# Side-chain replacements in a nanobody against Mammaliicoccus glyoxalase

Target, glyoxalase from Mammaliicoccus: MYQLKNWDHVQLSAPKGSEDKARYFYCNQLGFKEVEKPESLRGNGGVWFNINQIDLHIGIEEEFEPLKKAHPAINVENLDDLKEHLTNEKIEFKADNRFPDANRIHLLDPFGNRLEFIEKQ

Starting nanobody, numbered sequentially like the target: EVQLVESGGGLVQPGGSLRLSCAASGGFFSIPRLGWFRQAPGKEREFVAAIYINGGKTAYADSVKGRFTISADNSKNTAYLQMNSLKPEDTAVYYCAKRFLDDWTDWGQGTLVTVSS

Predicted complex (target, then binder):
Amino acid sequence: MYQLKNWDHVQLSAPKGSEDKARYFYCNQLGFKEVEKPESLRGNGGVWFNINQIDLHIGIEEEFEPLKKAHPAINVENLDDLKEHLTNEKIEFKADNRFPDANRIHLLDPFGNRLEFIEKQ
Amino acid sequence: EVQLVESGGGLVQPGGSLRLSCAASGGFFSIPRLGWFRQAPGKEREFVAAIYINGGKTAYADSVKGRFTISADNSKNTAYLQMNSLKPEDTAVYYCAKRFLDDWTDWGQGTLVTVSS
């Protein structure tokens, strides 16, 4: 009997040569930590990140085009503090308060990948 | 807050060429996609071309494919629209805008292109 458990990671894509832009956005601006890729995968480019229970991989994709709707959503504690931080970092976001049990925002990473941050009540 | 300013419009004869510029300020590196639109008098604004700034991928309306080329220079925070083989039907005010989530936003003031004999 198998059991599905939890997300191990989420992978998003970026154009060739995007690793430093990804580090700045995810590490310097959002507070992720870079983690080492397995040696067998280092030749493929890209960069891996972690914060708490969240593992995020930025993979290099030739002829990359971001998807318009598909995106991961991240649970956040103190969403208002995140909004203030994003404003200070000059990162645009759009709030969506249409859910009665949650507040959420949407934004784009430097490559056009949509990200959602949600705080449930 | 991004501010987009178009320039390079003018009068040109049919078959001629123009290059439009869209200069961005206040956060160009946070703009993954930039687009050009045009609006002829009495018509709805229509899509012309778009580019993913960091990836270089482009898209064009069928009416301009093969004649117009969109490009970007990240070092100058500027996108360009090279318009060749211009036709009277290309006469319009040309606007640039950025893509944010589901919307085109931060529209420029526009630059007029007139193609006439």
């Amino acid at each position: 009997m198998y059991q599905l458990k939890n997300w191990d990671h989420v992978q998003l894509s970026a154009p060739k040569g995007s690793e430093d832009k990804a580090r700045y956005f995810y590490c310097n601006q959002l507070g992720f930590k870079e983690v080492e890729k397995p040696e067998s995968l280092r030749g493929n480019g890209g960069v891996w990140f972690n914060i708490n229970q969240i593992d995020l991989h930025i993979g290099i994709e030739e002829e990359f085009e971001p998807l318009k709707k598909a995106h991961p959503a991240i649970n956040v504690e103190n969403l208002d503090d995140l909004k203030e931080h994003l404003t200070n970092e000059k990162i645009e976001f759009k709030a969506d308060n249409r859910f009665p049990d949650a507040n959420r925002i949407h934004l784009l990473d430097p490559f056009g990948n949509r990200l959602e941050f949600i705080e449930k009540q | 807050e991004v501010q987009l300013v178009e320039s390079g419009g003018g009068l040109v004869q049919p078959g001629g060429s123009l290059r439009l510029s869209c200069a961005a300020s206040g956060g160009f590196f946070s703009i993954p996609r930039l687009g050009w639109f045009r609006q002829a008098p009495g018509k709805e604004r229509e899509f012309v071309a778009a580019i993913y700034i960091n990836g270089g991928k482009t898209a064009y309306a069928d009416s301009v494919k093969g004649r117009f080329t969109i490009s970007a220079d990240n070092s100058k925070n500027t996108a360009y629209l090279q318009m060749n083989s211009l036709k009277p039907e290309d006469t319009a005010v040309y606007y640039c805008a950025k893509r944010f989530l589901d919307d085109w936003t931060d529209w420029g003031q526009g630059t007029l292109v007139t193609v006439s004999s």

All structures and binding outcomes here are computed, not measured.

## Lysine 98 to arginine, phenylalanine 100 to lysine

Lysine 98 to arginine with phenylalanine 100 to lysine: a much worse predicted binder than the baseline, the starting design. In the binder's CDR3, Lys98 forms a salt bridge with the target's Glu92, while Phe100 packs against Glu92, Phe93 and Leu108. The candidate has no reliable pose. Putting a charge against partly nonpolar surface may be costly, though either replacement could be responsible.

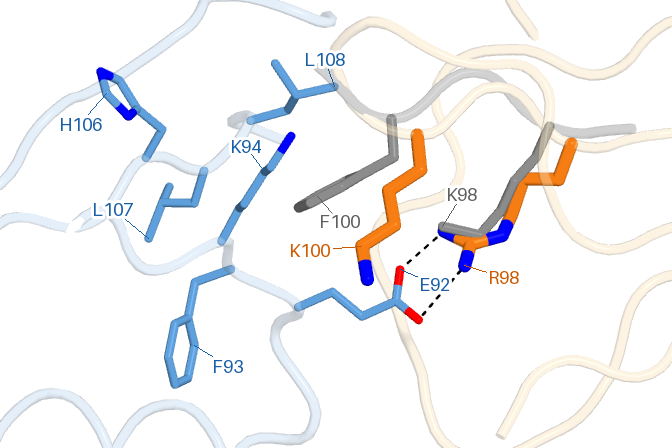
Replacements at 98 and 100 near target Glu92, Phe93 and Leu108, with old side chains gray, new ones orange and target residues blue. The close-ups each come from a single predicted structure, whose polar contacts are dashed; the discussion ignores those that don't recur across predictions.

## Lysine 57 to glutamate, aspartate 103 to tyrosine

If lysine 57 to glutamate and aspartate 103 to tyrosine are engineered into this binder, the target is predicted to find it a far looser partner. Lys57 in CDR2 pairs with the target's Glu65, and Asp103 in CDR3 with its Lys94. Neither salt bridge can survive, and Glu57 may repel Glu65. No dependable complex emerges.

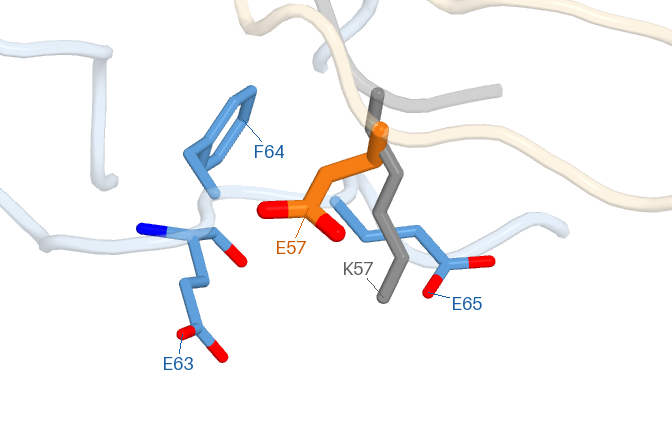
Lysine 57 to glutamate beside target Glu63, Phe64 and Glu65.

## Serine 30 to tyrosine

The sequence containing serine 30 to tyrosine is predicted to bind about as tightly as the baseline. Ser30 in CDR1 has no stable contact, whereas tyrosine reaches the target's Leu108 and Pro110. However, the binder shifts, its Pro32 leaves target Gly112, and its Asn54 loses two hydrogen bonds. Gains and losses may cancel, and the baseline stands.

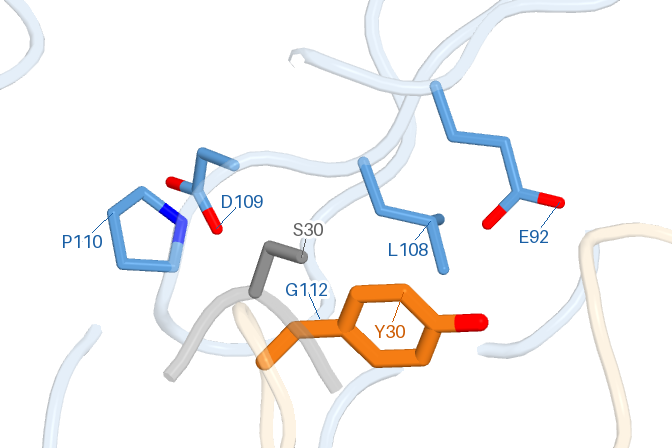
Serine 30 to tyrosine near target Leu108 and Pro110.

## Phenylalanine 100 to valine, aspartate 102 to glycine

With phenylalanine 100 to valine and aspartate 102 to glycine, predicted affinity sinks far below the baseline. Valine offers less packing surface than the ring, and glycine cannot maintain Asp102's salt bridges to the target's Lys69 and Arg114. Either loss could explain why the candidate cannot be placed with confidence.

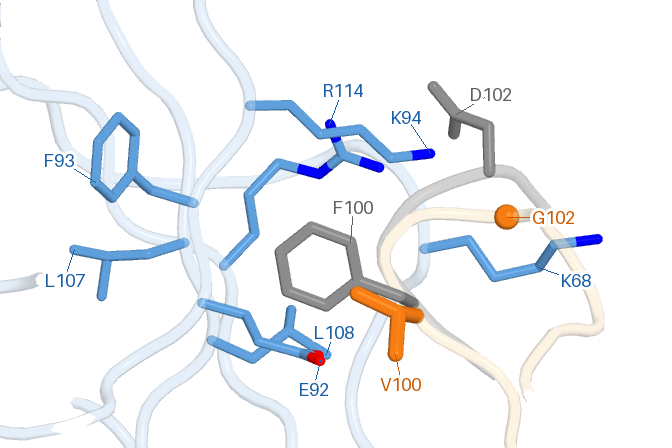
Replacements at 100 and 102 near target Phe93, Leu108 and Arg114.

## Leucine 101 to tryptophan

Leucine 101 to tryptophan is predicted to leave this binder much less able to bind. Leu101 in CDR3 nestles against the target's strand residues Lys94, His106, Leu107, Leu108 and Arg114. Tryptophan yields no trustworthy pose, suggesting that its rigid double ring is too bulky here.

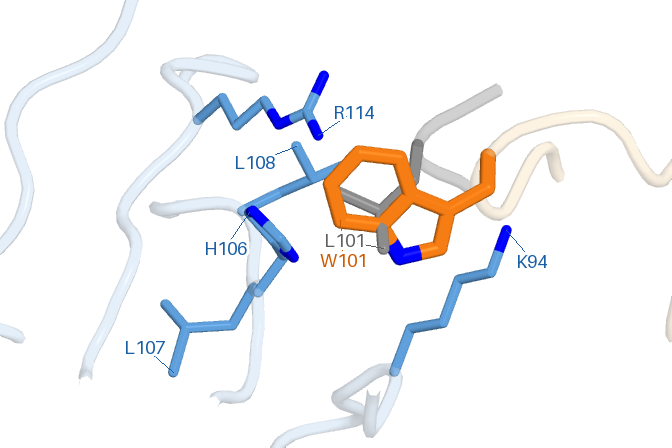
Leucine 101 to tryptophan among target Lys94, His106, Leu108 and Arg114.

## Asparagine 54 to alanine, aspartate 102 to glutamate

After asparagine 54 to alanine and aspartate 102 to glutamate, the binder is expected to bind tighter. Position 54 in CDR2 gives up hydrogen bonds to the target's Lys21 and Pro110 backbone, and just grazes Pro15. Glu102 keeps the salt bridge to target Arg114 but not Lys69, and Leu101 slips off target Leu107. These losses do not explain the gain. Both replacements enter the baseline.

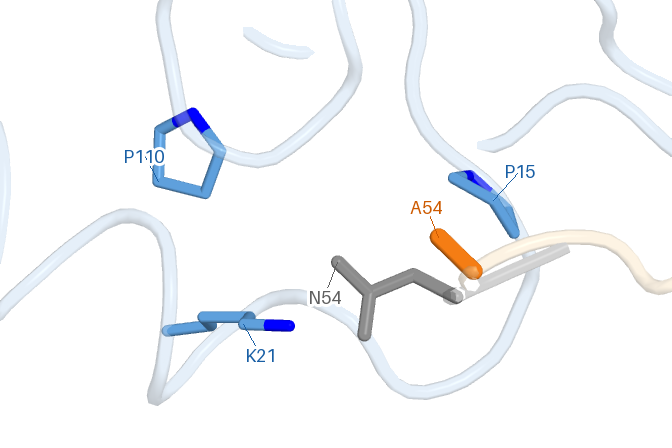
Asparagine 54 to alanine near target Pro15, Lys21 and Pro110.

## Serine 30 to tyrosine, alongside Ala54 and Glu102

Serine 30 to tyrosine on this baseline: a much better predicted binder. Where serine has no lasting contact, tyrosine now hydrogen-bonds to the target's Gln29 and packs against Ile91, using both its polar and nonpolar character. There are no Asn54 hydrogen bonds left to sacrifice, which may be why the same replacement behaves differently. Tyr30 joins the baseline.

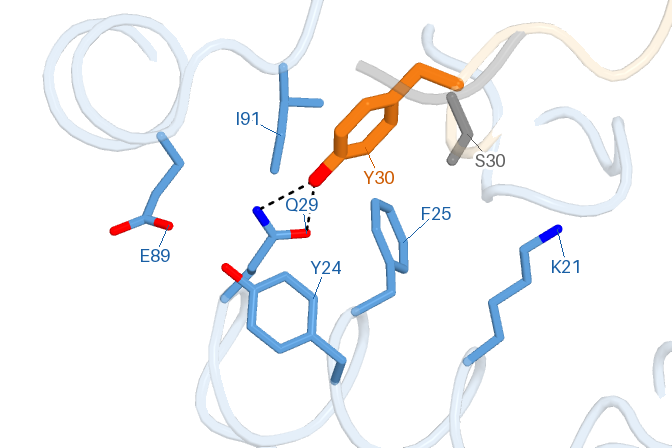
Serine 30 to tyrosine near target Gln29 and Ile91.

## Phenylalanine 28 to leucine, proline 32 to leucine

If phenylalanine 28 to leucine and proline 32 to leucine are introduced, the target is expected to find the binder a far looser partner. Neither residue at 28 makes steady contact. Leu32 adds the target's Leu108 and Pro110 to proline's partners, Phe111 and Gly112. Yet binder Phe29 leaves target Tyr24 and Pro110, and Tyr30 loses its hydrogen bond, perhaps because CDR1 needs proline's rigidity.

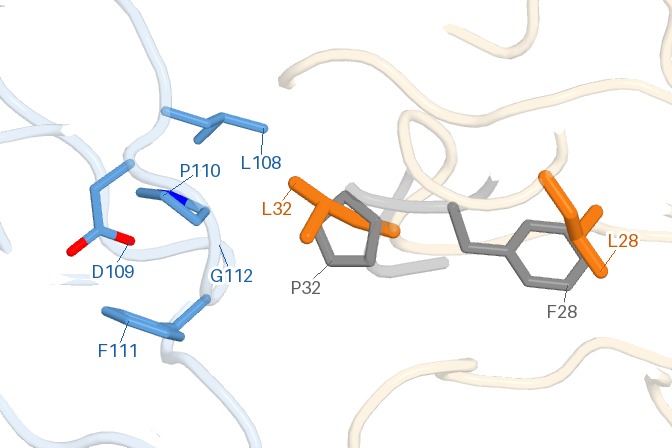
Replacements at 28 and 32, with target Leu108 through Gly112.

## Tyrosine 52 to histidine, leucine 101 to methionine

The sequence containing tyrosine 52 to histidine and leucine 101 to methionine binds far more loosely in the prediction. Tyr52 in CDR2 packs against the target's Pro15, Phe64, Glu65 and Pro66 and hydrogen-bonds to the Phe111 backbone. The shorter histidine retains only Pro66. Met101 keeps leucine's contacts and adds target Leu107, so position 52 is the likelier cause, though this pair cannot establish that.

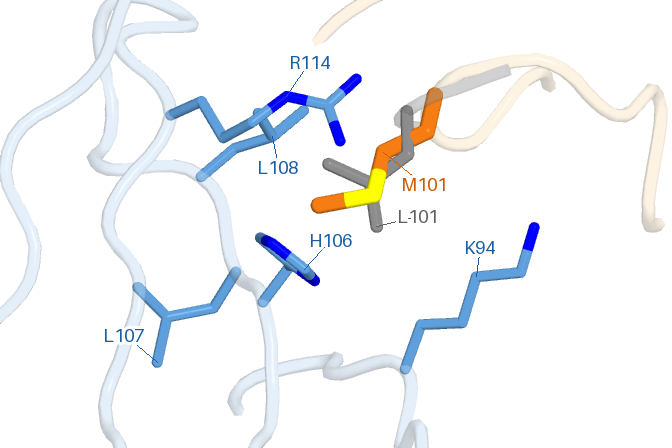
Leucine 101 to methionine among target Lys94, His106, Leu107, Leu108 and Arg114.

## Phenylalanine 29 to tyrosine, phenylalanine 100 to tryptophan

With phenylalanine 29 to tyrosine and phenylalanine 100 to tryptophan, computed affinity falls well below the baseline. Tyr29 gains a hydrogen bond to the target's Lys21 backbone but loses Tyr24, while Trp100 trades target Leu107 for Lys94. The binder's Pro32 and Ala54 also lose contacts. The enlarged side chains may disturb the fit, but their effects cannot be separated.

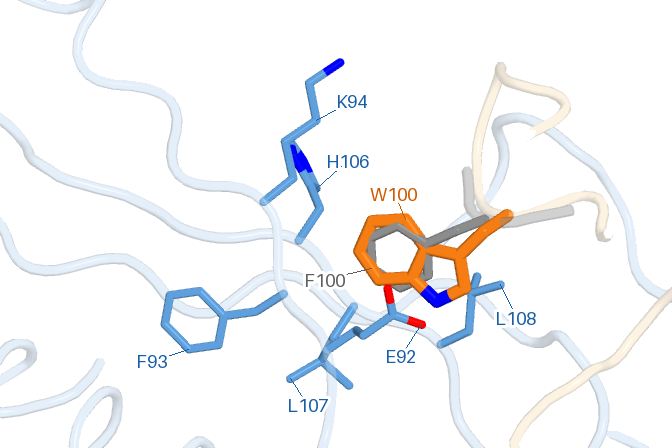
Phenylalanine 100 to tryptophan near target Phe93, Lys94, Leu107 and Leu108.

## Tyrosine 52 to methionine

Tyrosine 52 to methionine is expected to leave this binder less able to bind. Like histidine, methionine holds only the target's Pro66. Binder Phe28 and Phe29 gain contacts at target Lys90, but Phe29 and Pro32 lose others. Tyrosine's broad ring and hydroxyl together seem to suit this loop surface.

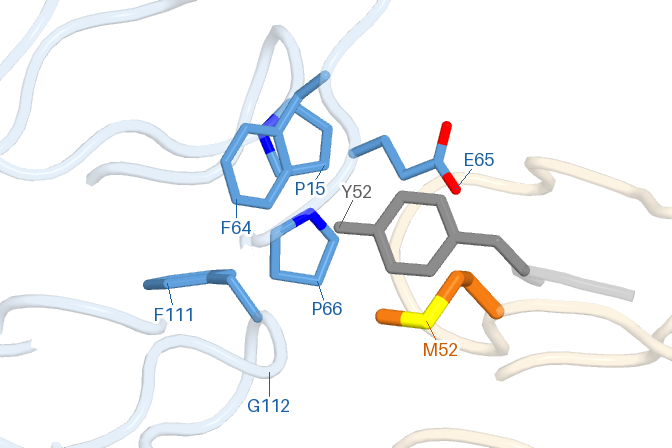
Tyrosine 52 to methionine near target Phe64, Pro66 and Phe111.

## Lysine 98 to histidine

After lysine 98 to histidine, the binder is predicted to bind much more loosely. Histidine, shorter and mostly uncharged, loses the salt bridge to the target's Glu92 and finds no other partner. Several CDR1 contacts also disappear, suggesting that this charge pair helps position the whole binder.

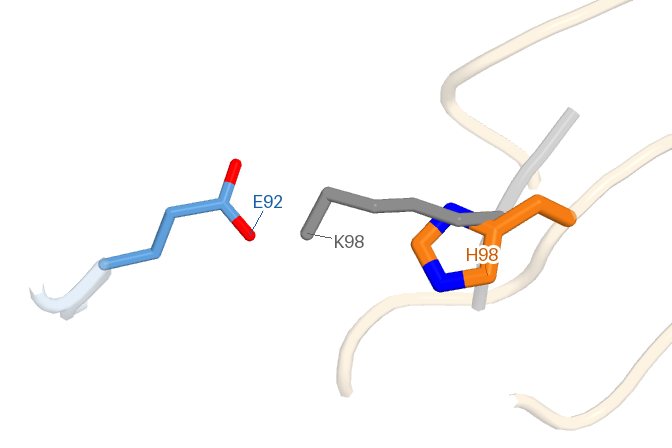
Lysine 98 to histidine beside target Glu92.

## Threonine 58 to alanine, arginine 99 to glutamate

Threonine 58 to alanine with arginine 99 to glutamate: a better predicted binder. Position 58 in CDR2 makes no steady contact, and 99 in CDR3 only brushes the target's Leu108, before and after. The effect therefore seems indirect. As the pose shifts, binder Phe28 packs against target Lys90 and Glu92, and Phe29 forms a backbone-to-backbone hydrogen bond with Lys90. Phe29 releases target Lys21 and Pro110, and Tyr30 releases Gln29. Both replacements enter the baseline.

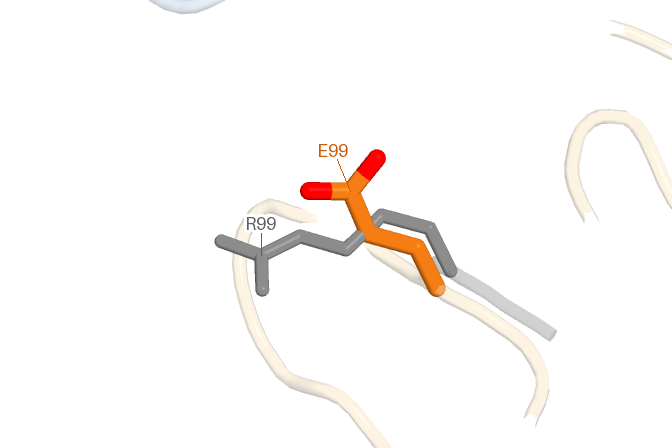
Arginine 99 to glutamate, with no target residue near enough to draw.

## Phenylalanine 28 to aspartate

If phenylalanine 28 to aspartate is engineered in, the target is predicted to find the binder a far looser partner. The small carboxylate does not replace the ring's packing against target Lys90 and Glu92, and Glu92 may repel it. Binder Phe29 and Tyr30 also lose their hydrogen bonds to the target's backbone.

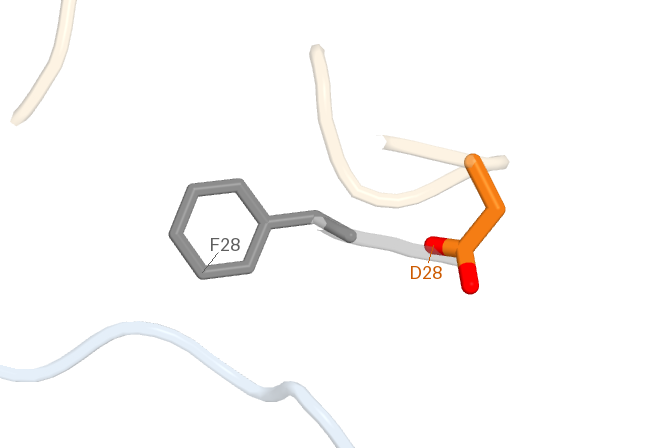
Phenylalanine 28 to aspartate, with the old binder overlaid on the new pose and no target residue near enough to draw.

## Leucine 101 to asparagine

The sequence containing leucine 101 to asparagine is computed to bind more loosely. Asparagine merely skims the target's Lys94, His106, Leu108 and Arg114, against which leucine packs. Together with the tryptophan candidate, this suggests a site suited to a medium-sized nonpolar side chain.

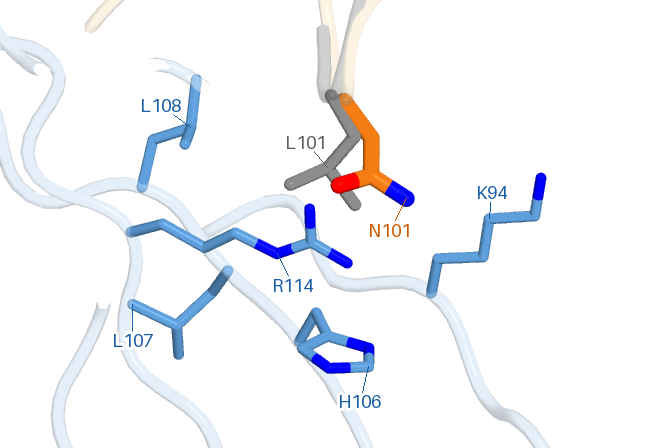
Leucine 101 to asparagine among target Lys94, His106, Leu108 and Arg114.

## Glycine 27 to threonine, tyrosine 52 to aspartate

With glycine 27 to threonine and tyrosine 52 to aspartate, predicted affinity drops far below the baseline. Position 27 loses its light touch on the target's Lys90, and 52 abandons Pro66, only grazing Lys68. The binder moves: Tyr30 finds new contacts, but Phe28 leaves target Lys90 and Glu92. Reduced CDR1 flexibility or the missing ring could be responsible.

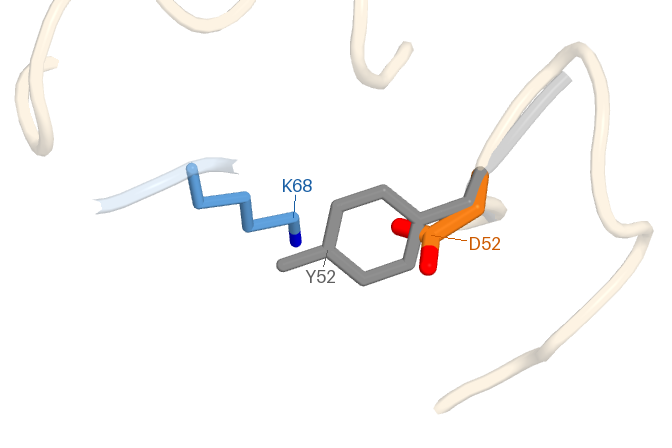
Tyrosine 52 to aspartate near target Lys68, with the old binder overlaid on the new pose.

## The resulting design and what the target favors

The best design carries Tyr30, Ala54, Ala58, Glu99 and Glu102, and is predicted to bind far better than the start.

Final sequence: EVQLVESGGGLVQPGGSLRLSCAASGGFFYIPRLGWFRQAPGKEREFVAAIYIAGGKAAYADSVKGRFTISADNSKNTAYLQMNSLKPEDTAVYYCAKEFLEDWTDWGQGTLVTVSS

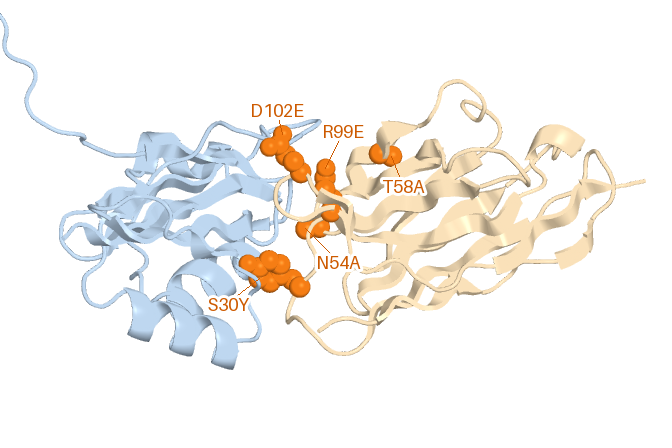
The final complex, with the target pale blue, the binder pale orange and the changed side chains as orange spheres.

The predictions favor aromatic packing from CDR1. Phe28 lies against the target's Lys90 and Glu92, and Phe29 against Tyr24 and Lys90. Tyr30, beneficial once Ala54 and Glu102 are present, ends up among target Phe25, Ile91, Asp109 and Pro110, hydrogen-bonded to the Leu108 backbone. In CDR2, tyrosine at 52, beside target Pro66, is preferred to every alternative tried, and a small alanine suffices at 54.

In CDR3, the predictions favor a nonpolar pair flanked by complementary charges. Phe100 and Leu101 cover the surface around target Leu108, while Lys98 pairs with target Glu92, and Glu102 with Lys69 and Arg114.

They argue against a bulky or polar residue at 101, a short, largely neutral one at 98, an acid at 28, and removing the ring at 52. Changes at 27, 29, 32, 57, 100 and 103 fare poorly too, but only in pairs, so those preferences are less certain.